# Mutating a nanobody against an immunity protein 35 domain

How does a binder cover a greasy patch when there are charged groups all around it? That was the problem posed by this site on a bacterial Immunity protein 35 domain-containing protein, where phenylalanine and leucine side chains lie among glutamates, aspartates and loops. Burying hydrophobic surface is generally favorable, but polar groups that lose their water need new partners.

Target sequence: MEYEVAKQRVHKFINDRFDSDDELIIEDEGIIETDFGWVFPYDSKKFLESGELIYASVGNAPIIFDNRDESIHITGTAHDVDYYINQHQEYYNPQS

Starting nanobody (VHH) sequence: EVQLVESGGGLVQAGGSLRLSCVASGITDGIKRMAWYRQPPGNERDWVATILYERTFYADSVKGRFTVSRDNAKNTLYLQMNSLEPEDTATYYCWDLYYGIWGQGTLVTVSS

Here is the predicted structure of the unmutated complex.
Amino acid sequence: MEYEVAKQRVHKFINDRFDSDDELIIEDEGIIETDFGWVFPYDSKKFLESGELIYASVGNAPIIFDNRDESIHITGTAHDVDYYINQHQEYYNPQS
Amino acid sequence: EVQLVESGGGLVQAGGSLRLSCVASGITDGIKRMAWYRQPPGNERDWVATILYERTFYADSVKGRFTVSRDNAKNTLYLQMNSLEPEDTATYYCWDLYYGIWGQGTLVTVSS
């Protein structure tokens, strides 16, 4: 899948799944390319445009897009992102 | 395991300058999303500045006088404060947006 199509899918996923007073958008500077796809961090549009913490989302864990099977996975915020990338590689098998 | 320690506060005359530091231990990917807050005596914490990757944001009251920057080799966030005013007197805190933690604070006193 093309990167821009995957990004659009994740943009739709976060806005469909999470309640927010403002549109949620992907934080482009924080996107990580991996062997299996991409990691997409996100936050509210108001926060990313203003920097004012009052608009910042809570519990906005980065989103893994696995390009091997086009699956979407929510990570966490208790560890750095590399932990979640490694956990995904260890525990997720797209052939199953 | 992530800890933030502010330093560089002190007593300065109005019109003077100070540079605050916030050393972040336990962060391995560099400083990405951090903010400065301040708490004036007897008041609530007020937002001062935010750094999001390469973008910086400032409260109107400090815009043009304060500059946030970082040195990822030292895991350190900086706040350069110029043209200080007595109203800038506060305890300054750094905040990590990803881990949701505060530093201990560093006191800045601006005398008239």

Every structure and every change in binding described here was computed, not measured. Residues are numbered sequentially along each chain, without an antibody numbering scheme.

In the starting model, the binder's first binding loop, CDR1, reached target Glu27 and Asp80. CDR2 lay against target Glu27, Glu29, Gly30 and the stretch from Phe47 to Gly51, while CDR3 met target Phe47, Leu53, Thr77 and His79. In each round, a script mutated the best design so far, the incumbent, and the variant was compared with it.

## Round 1: Asp29→Asn and Leu52→Val

Predicted binding deteriorated after Asp29→Asn and Leu52→Val, so the starting design stayed. In CDR1, Asp29 had sat near the like charges of target Asp80 and Asp82, and in CDR2, Leu52 had packed against target Phe47 and Leu48. The variant could not be placed reliably on the target. Shortening the leucine may have cost more than removing the charge gained, but the effects were not separated.

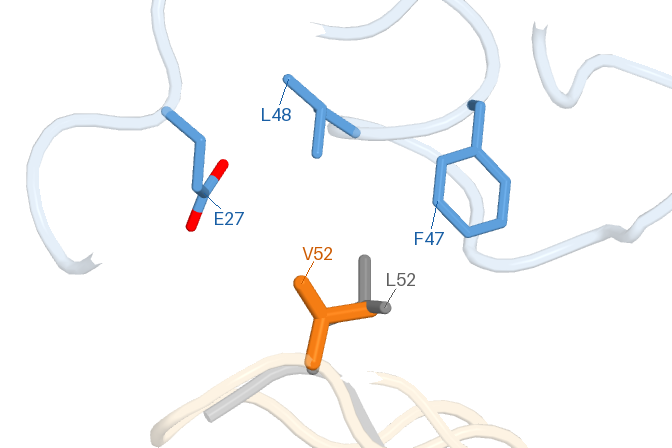
Binder Leu52→Val, with the old side chain in gray, the new one in orange, and target Glu27, Phe47 and Leu48 in blue. Throughout, dashed lines are the polar contacts of just the one model drawn; a bond that most other predictions lack is treated as absent in the text.

## Round 2: Arg55→Gly

Arg55→Gly left the incumbent as by far the better predicted binder, and was dropped. This CDR2 arginine had rested on target Glu29 and hydrogen-bonded to the backbone of target Leu48. With glycine, no dependable pose emerged. Having no side chain, glycine plausibly both gave up those contacts and made the loop floppier.

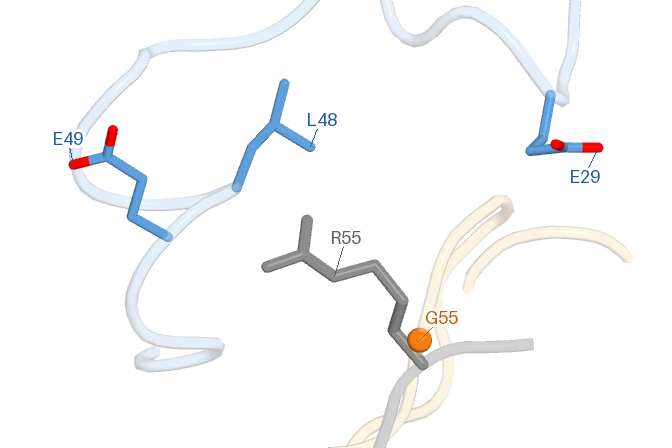
Binder Arg55→Gly beside target Glu29, Leu48 and Glu49.

## Round 3: Phe57→Arg and Leu97→Arg

With Phe57→Arg and Leu97→Arg in place, the nanobody was expected to bind better, and it became the incumbent. In CDR2, Phe57 had lain across target Glu49, Ser50 and Gly51. Arg57 still touched Glu49 and added hydrogen bonds to the target backbone at Leu48 and Glu49.

In CDR3, Leu97 had packed against target Phe47 and Leu53. Arg97 kept the Phe47 contact, formed a salt bridge with target Asp43, and hydrogen-bonded to target Asn60 and the backbone of Ala56 and Val58. Arginine suits such mixed surfaces because its hydrocarbon stem can pack while its charged tip donates hydrogen bonds. Elsewhere, binder Arg33 gained a hydrogen bond to target Asn60, and binder Arg55 lost its bond to target Leu48. This round alone could not divide the credit between the mutations.

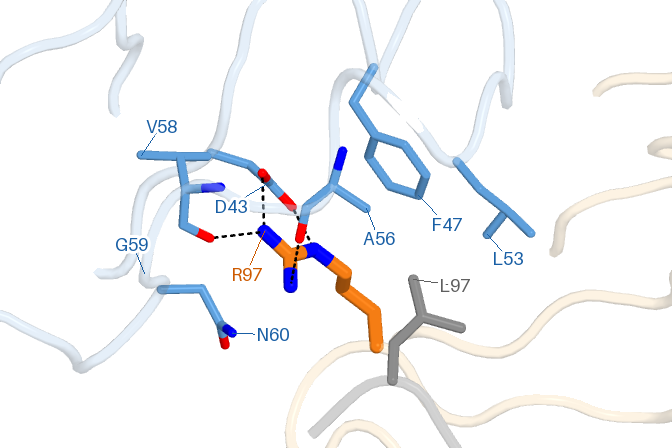
Binder Leu97→Arg among target Asp43, Phe47, Leu53, Ala56, Val58 and Asn60.

## Round 4: Arg97→Val and Tyr98→Gln

The computed effect of Arg97→Val with Tyr98→Gln was strongly negative for binding, and neither was kept. Valine could not reproduce the salt bridge from Arg97 to target Asp43. Its CDR3 neighbor Tyr98 had contacted target Pro62, Thr77 and Val81 and hydrogen-bonded to the backbone of Gly76 and His79. The variant's placement was uncertain, and either loss could have been responsible.

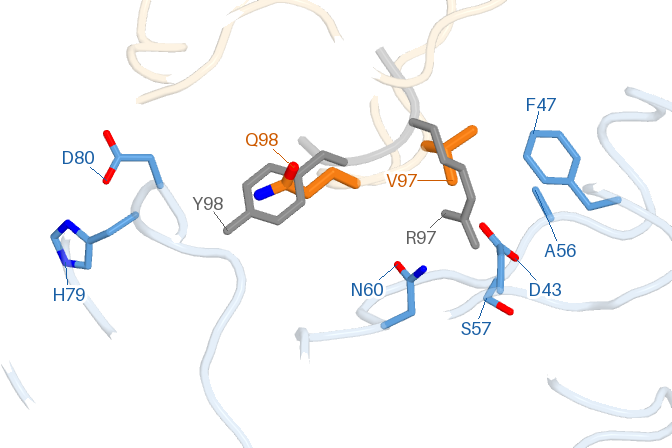
Binder Arg97→Val and Tyr98→Gln near target Asp43, Phe47, Asn60, His79 and Asp80.

## Round 5: Leu52→His

Modelled binding fell sharply after Leu52→His, and the incumbent stood. Leu52 had made a hydrophobic contact with target Leu48. The more polar histidine ring apparently did not fit this version of the interface, though without a trustworthy pose the contacts could not show why.

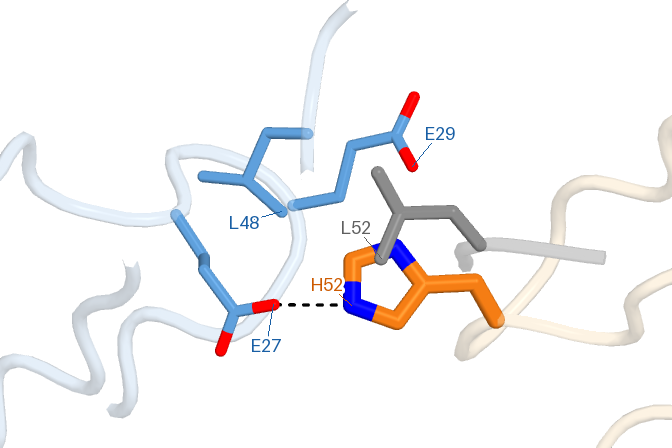
Binder Leu52→His beside target Glu27, Glu29 and Leu48.

## Round 6: Arg33→Phe and Trp95→Met

The incumbent was predicted to bind far better than a variant carrying Arg33→Phe and Trp95→Met, so it stayed. In CDR1, Arg33 had formed salt bridges with target Glu27 and Asp43, and in CDR3, Trp95 had covered target Phe47, Leu53 and Ala56. No convincing complex was obtained. Leaving those carboxylates beside an uncharged ring was a plausible cause, although the methionine may have contributed.

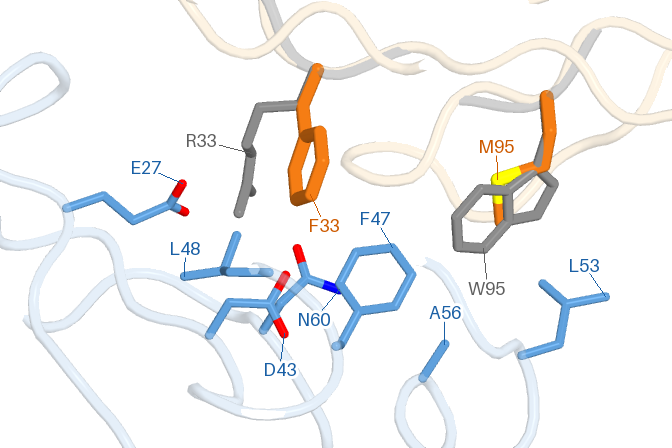
Binder Arg33→Phe and Trp95→Met, laid onto the earlier design's pose, with target Glu27, Asp43, Phe47, Leu53 and Ala56.

## Round 7: Tyr53→Phe and Tyr99→Phe

With Tyr53→Phe and Tyr99→Phe, the nanobody was expected to bind about as well as before, and the tyrosines were retained. In CDR2, Phe53 preserved the packing against target Glu27, Glu29 and Gly30 and added Pro41. In CDR3, Phe99 stayed on target His79 and also touched Asp80. This suggested that the rings mattered more than their hydroxyls.

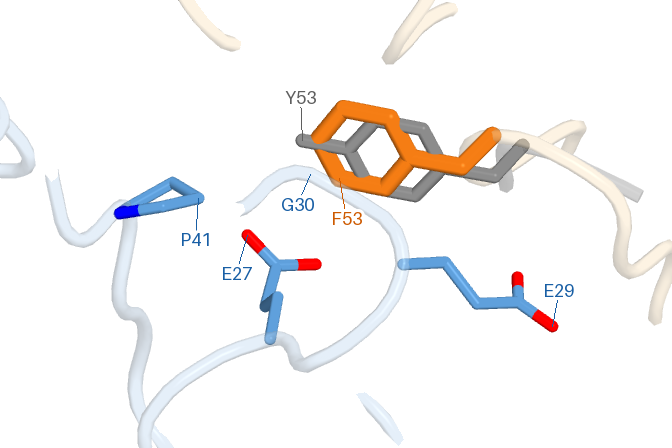
Binder Tyr53→Phe with target Glu27, Glu29, Gly30 and Pro41.

## Round 8: Tyr99→Ile

Against the incumbent, Tyr99→Ile came out strongly negative for predicted binding and was discarded. Tyr99 had leaned on target His79, whereas Ile99 only grazed target Thr77 and Asp80. Binder Arg33 also lost its hydrogen bond to target Asn60. A short, branched side chain was probably a poor substitute for a flat ring against the histidine.

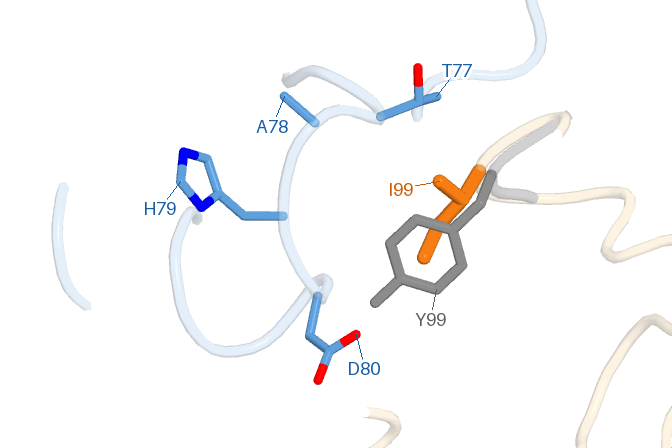
Binder Tyr99→Ile beside target Thr77, Ala78, His79 and Asp80.

## Round 9: Arg55→Thr and Trp95→Tyr

Predicted binding improved greatly after Arg55→Thr and Trp95→Tyr, and both were carried forward. Thr55 replaced the arginine's salt bridge to target Glu29 with a hydrogen bond. Tyr95 only brushed target Phe47 and Ala56, where tryptophan had packed against both and against Leu53. Binder Tyr37, in the framework, gained packing against target Gly51.

These contacts did not explain so large a gain, and neither mutation was tested alone. Still, position 55 evidently did not require arginine, so the trouble with glycine may have been its lack of any side chain.

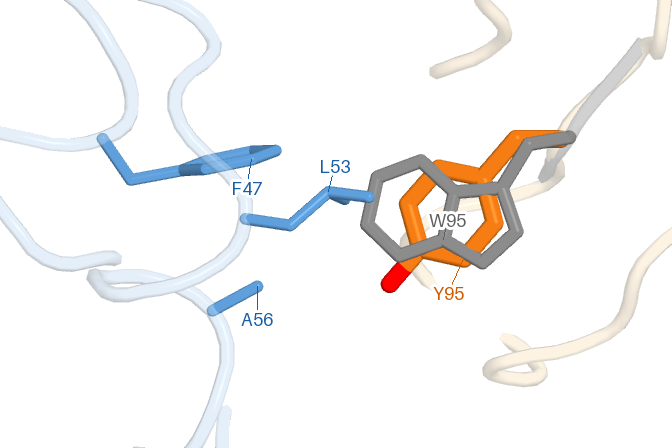
Binder Trp95→Tyr with target Phe47, Leu53 and Ala56.

## Round 10: Leu52→His

The Leu52→His variant outperformed the incumbent in predicted binding and replaced it. His52 kept the leucine's contact with target Leu48, and also packed against and hydrogen-bonded to target Glu27. Histidine plausibly helped by serving a hydrophobic neighbor and an acidic one at once.

The same mutation had fared very badly in round 5. The backgrounds differed only at binder positions 55 and 95, so one or both of the smaller residues there may have let the histidine settle.

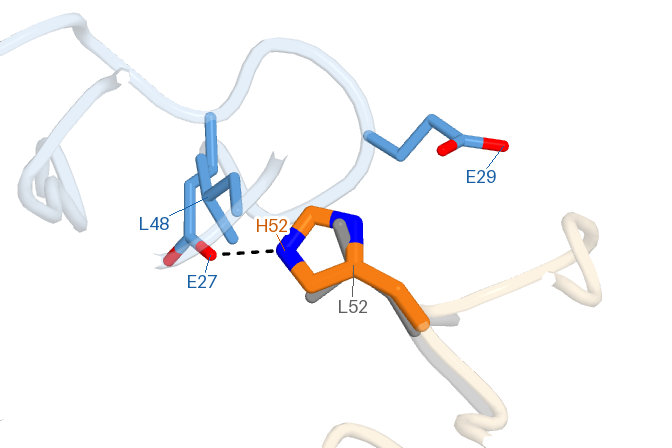
Binder Leu52→His with target Glu27, Glu29 and Leu48.

## Round 11: Thr28→Asn

With Thr28→Asn in place, expected binding was about the same, and the incumbent stayed. In CDR1, Thr28 had hydrogen-bonded to target Asp80, while Asn28 found no consistent partner. The bond was probably worth little, as often happens where water can substitute.

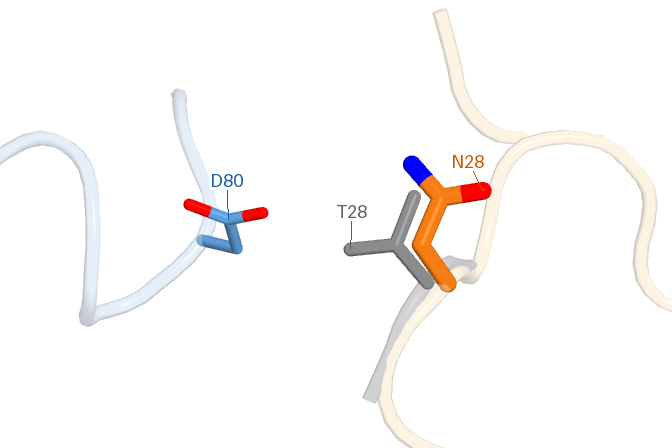
Binder Thr28→Asn near target Asp80.

## Round 12: Arg57→Phe

The computed outcome of Arg57→Phe was negative for binding, so arginine remained. Phenylalanine lost the hydrogen bonds to the backbone of target Leu48 and Glu49 and made no lasting contact of its own. Binder Arg45 also came off target Leu53. This reversal isolated one mutation from round 3 and supported a contribution from Arg57, at least in this background.

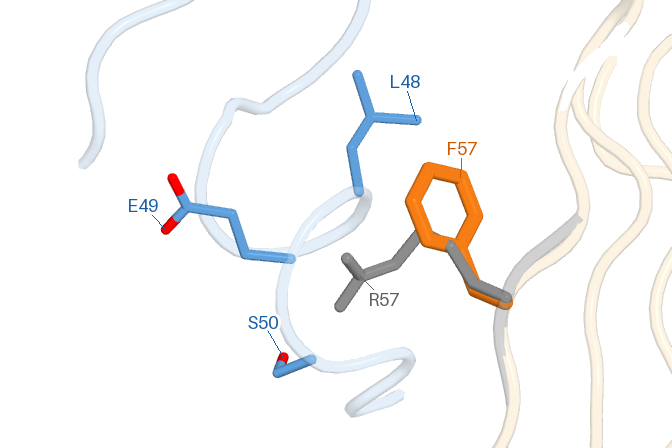
Binder Arg57→Phe beside target Leu48, Glu49 and Ser50.

## Round 13: Tyr99→Lys

Modelled binding weakened after Tyr99→Lys, which was not kept. In place of ring packing on target His79, Lys99 formed a salt bridge with target Asp80 and hydrogen bonds to the backbone of Thr77 and His79. However, binder Tyr98 lost its backbone hydrogen bond to target Thr77 and its contact with Val81. The new polar bonds apparently did not repay the lost ring and the disturbed neighbor.

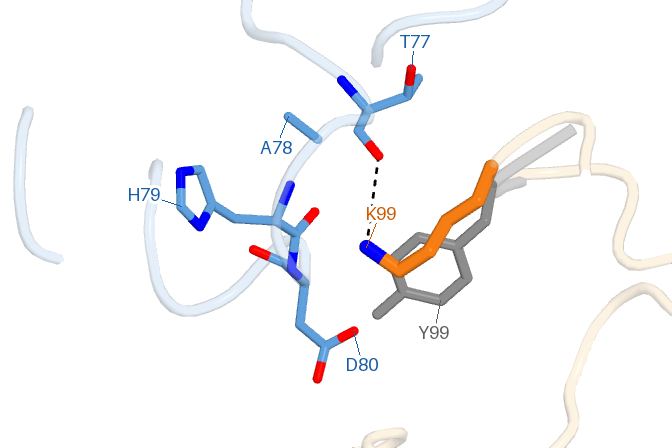
Binder Tyr99→Lys with target Thr77, Ala78, His79 and Asp80.

## Round 14: His52→Phe and Tyr98→Phe

His52→Phe with Tyr98→Phe left the incumbent the better predicted binder, and both were dropped. Phe52 packed against target Phe47 and Leu48 but gave up the hydrogen bond to Glu27. Phe98 still touched target Pro62 and Thr77, but lost the packing on Asp80 and Val81 and the hydrogen bonds to Gly76, Thr77 and His79. Either missing polar group could have accounted for the decline.

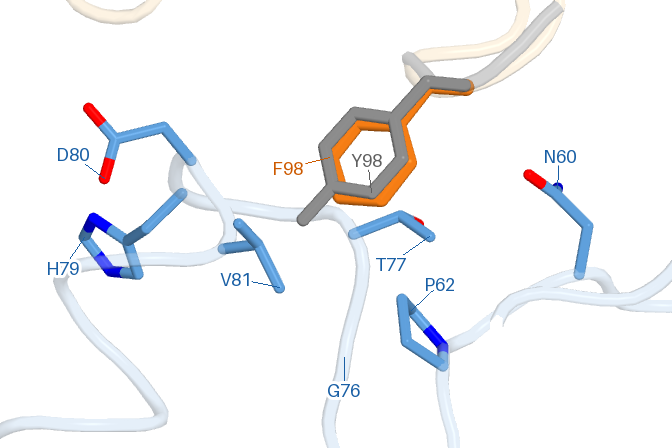
Binder Tyr98→Phe among target Pro62, Gly76, Thr77, His79, Asp80 and Val81.

## Round 15: Arg57→Tyr

Carrying Arg57→Tyr, the nanobody was expected to bind worse, and the incumbent held. Like phenylalanine, tyrosine made no stable target contact, and binder Arg45 again left target Leu53. A hydroxyl on a rigid ring seemingly could not replace arginine's flexible reach to the backbone of target Leu48 and Glu49.

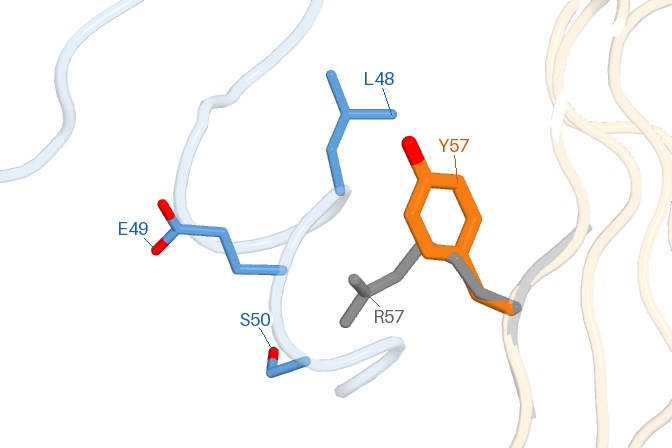
Binder Arg57→Tyr beside target Leu48, Glu49 and Ser50.

## Round 16: Tyr53→Lys and Tyr98→Thr

Together, Tyr53→Lys and Tyr98→Thr were computed to be strongly negative for binding, and were rejected. Tyr53 had covered target Glu27, Glu29 and Gly30, while Tyr98 had engaged target Pro62 and the stretch from Gly76 to Val81. The variant could not be positioned with confidence. Losing one or both rings probably cost more than lysine could recover from the nearby glutamates.

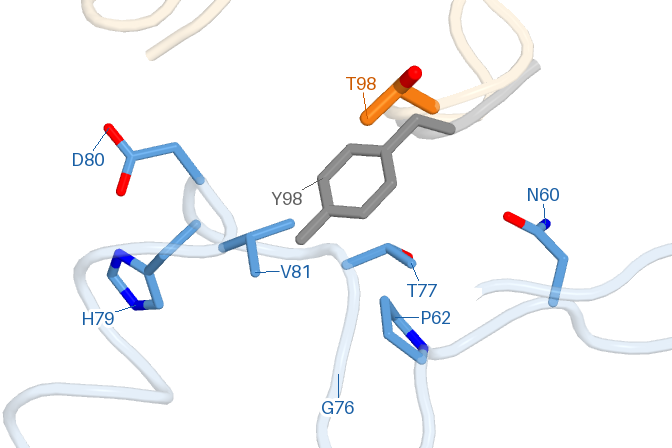
Binder Tyr98→Thr, laid onto the earlier design's pose, with target Pro62, Gly76, Thr77, His79 and Val81.

## The resulting design

The best design overall came from round 10 and carried Leu52→His, Arg55→Thr, Phe57→Arg, Trp95→Tyr and Leu97→Arg. It was predicted to bind far better than the start, with a confidently modelled interface.

Final nanobody sequence: EVQLVESGGGLVQAGGSLRLSCVASGITDGIKRMAWYRQPPGNERDWVATIHYETTRYADSVKGRFTVSRDNAKNTLYLQMNSLEPEDTATYYCYDRYYGIWGQGTLVTVSS

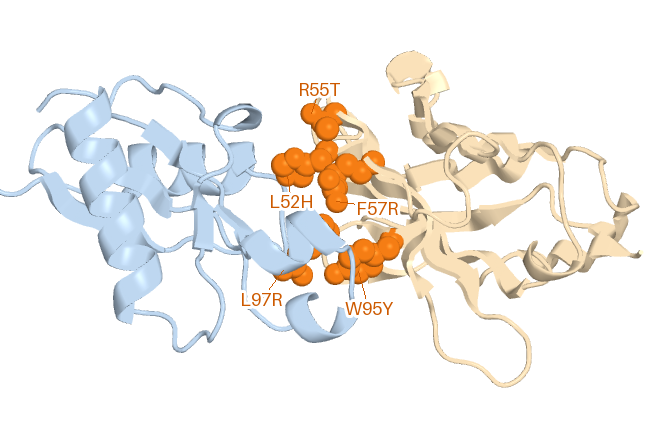
The whole final complex, with the target in pale blue, the binder in pale orange and the side chains that differ from the start as orange spheres.

## What this target wants from a binder

The predictions favored arginine where it had specific partners: binder Arg33 at target Glu27 and Asp43, binder Arg97 at target Asp43 and nearby backbone, and binder Arg57 at the backbone of target Leu48 and Glu49. Of these, only position 57 was mutated alone.

They also favored aromatic rings. Tyrosine and phenylalanine appeared interchangeable at binder positions 53 and 99, while position 98 seemed to prefer tyrosine, judging from paired mutations. Binder Thr55 and Tyr95 were favored as a pair, and His52 helped only once they were present. The binder's framework residues Tyr37, Arg45, Trp47 and Trp102 completed the interface around target Ser50, Gly51 and Leu53.

The predictions argued against glycine at binder position 55, phenylalanine or tyrosine at 57, and isoleucine or lysine at 99, as well as the combinations that removed Arg33, Arg97 or Tyr98. Even on this acidic surface, they did not favor trading a well-placed tyrosine for extra positive charge.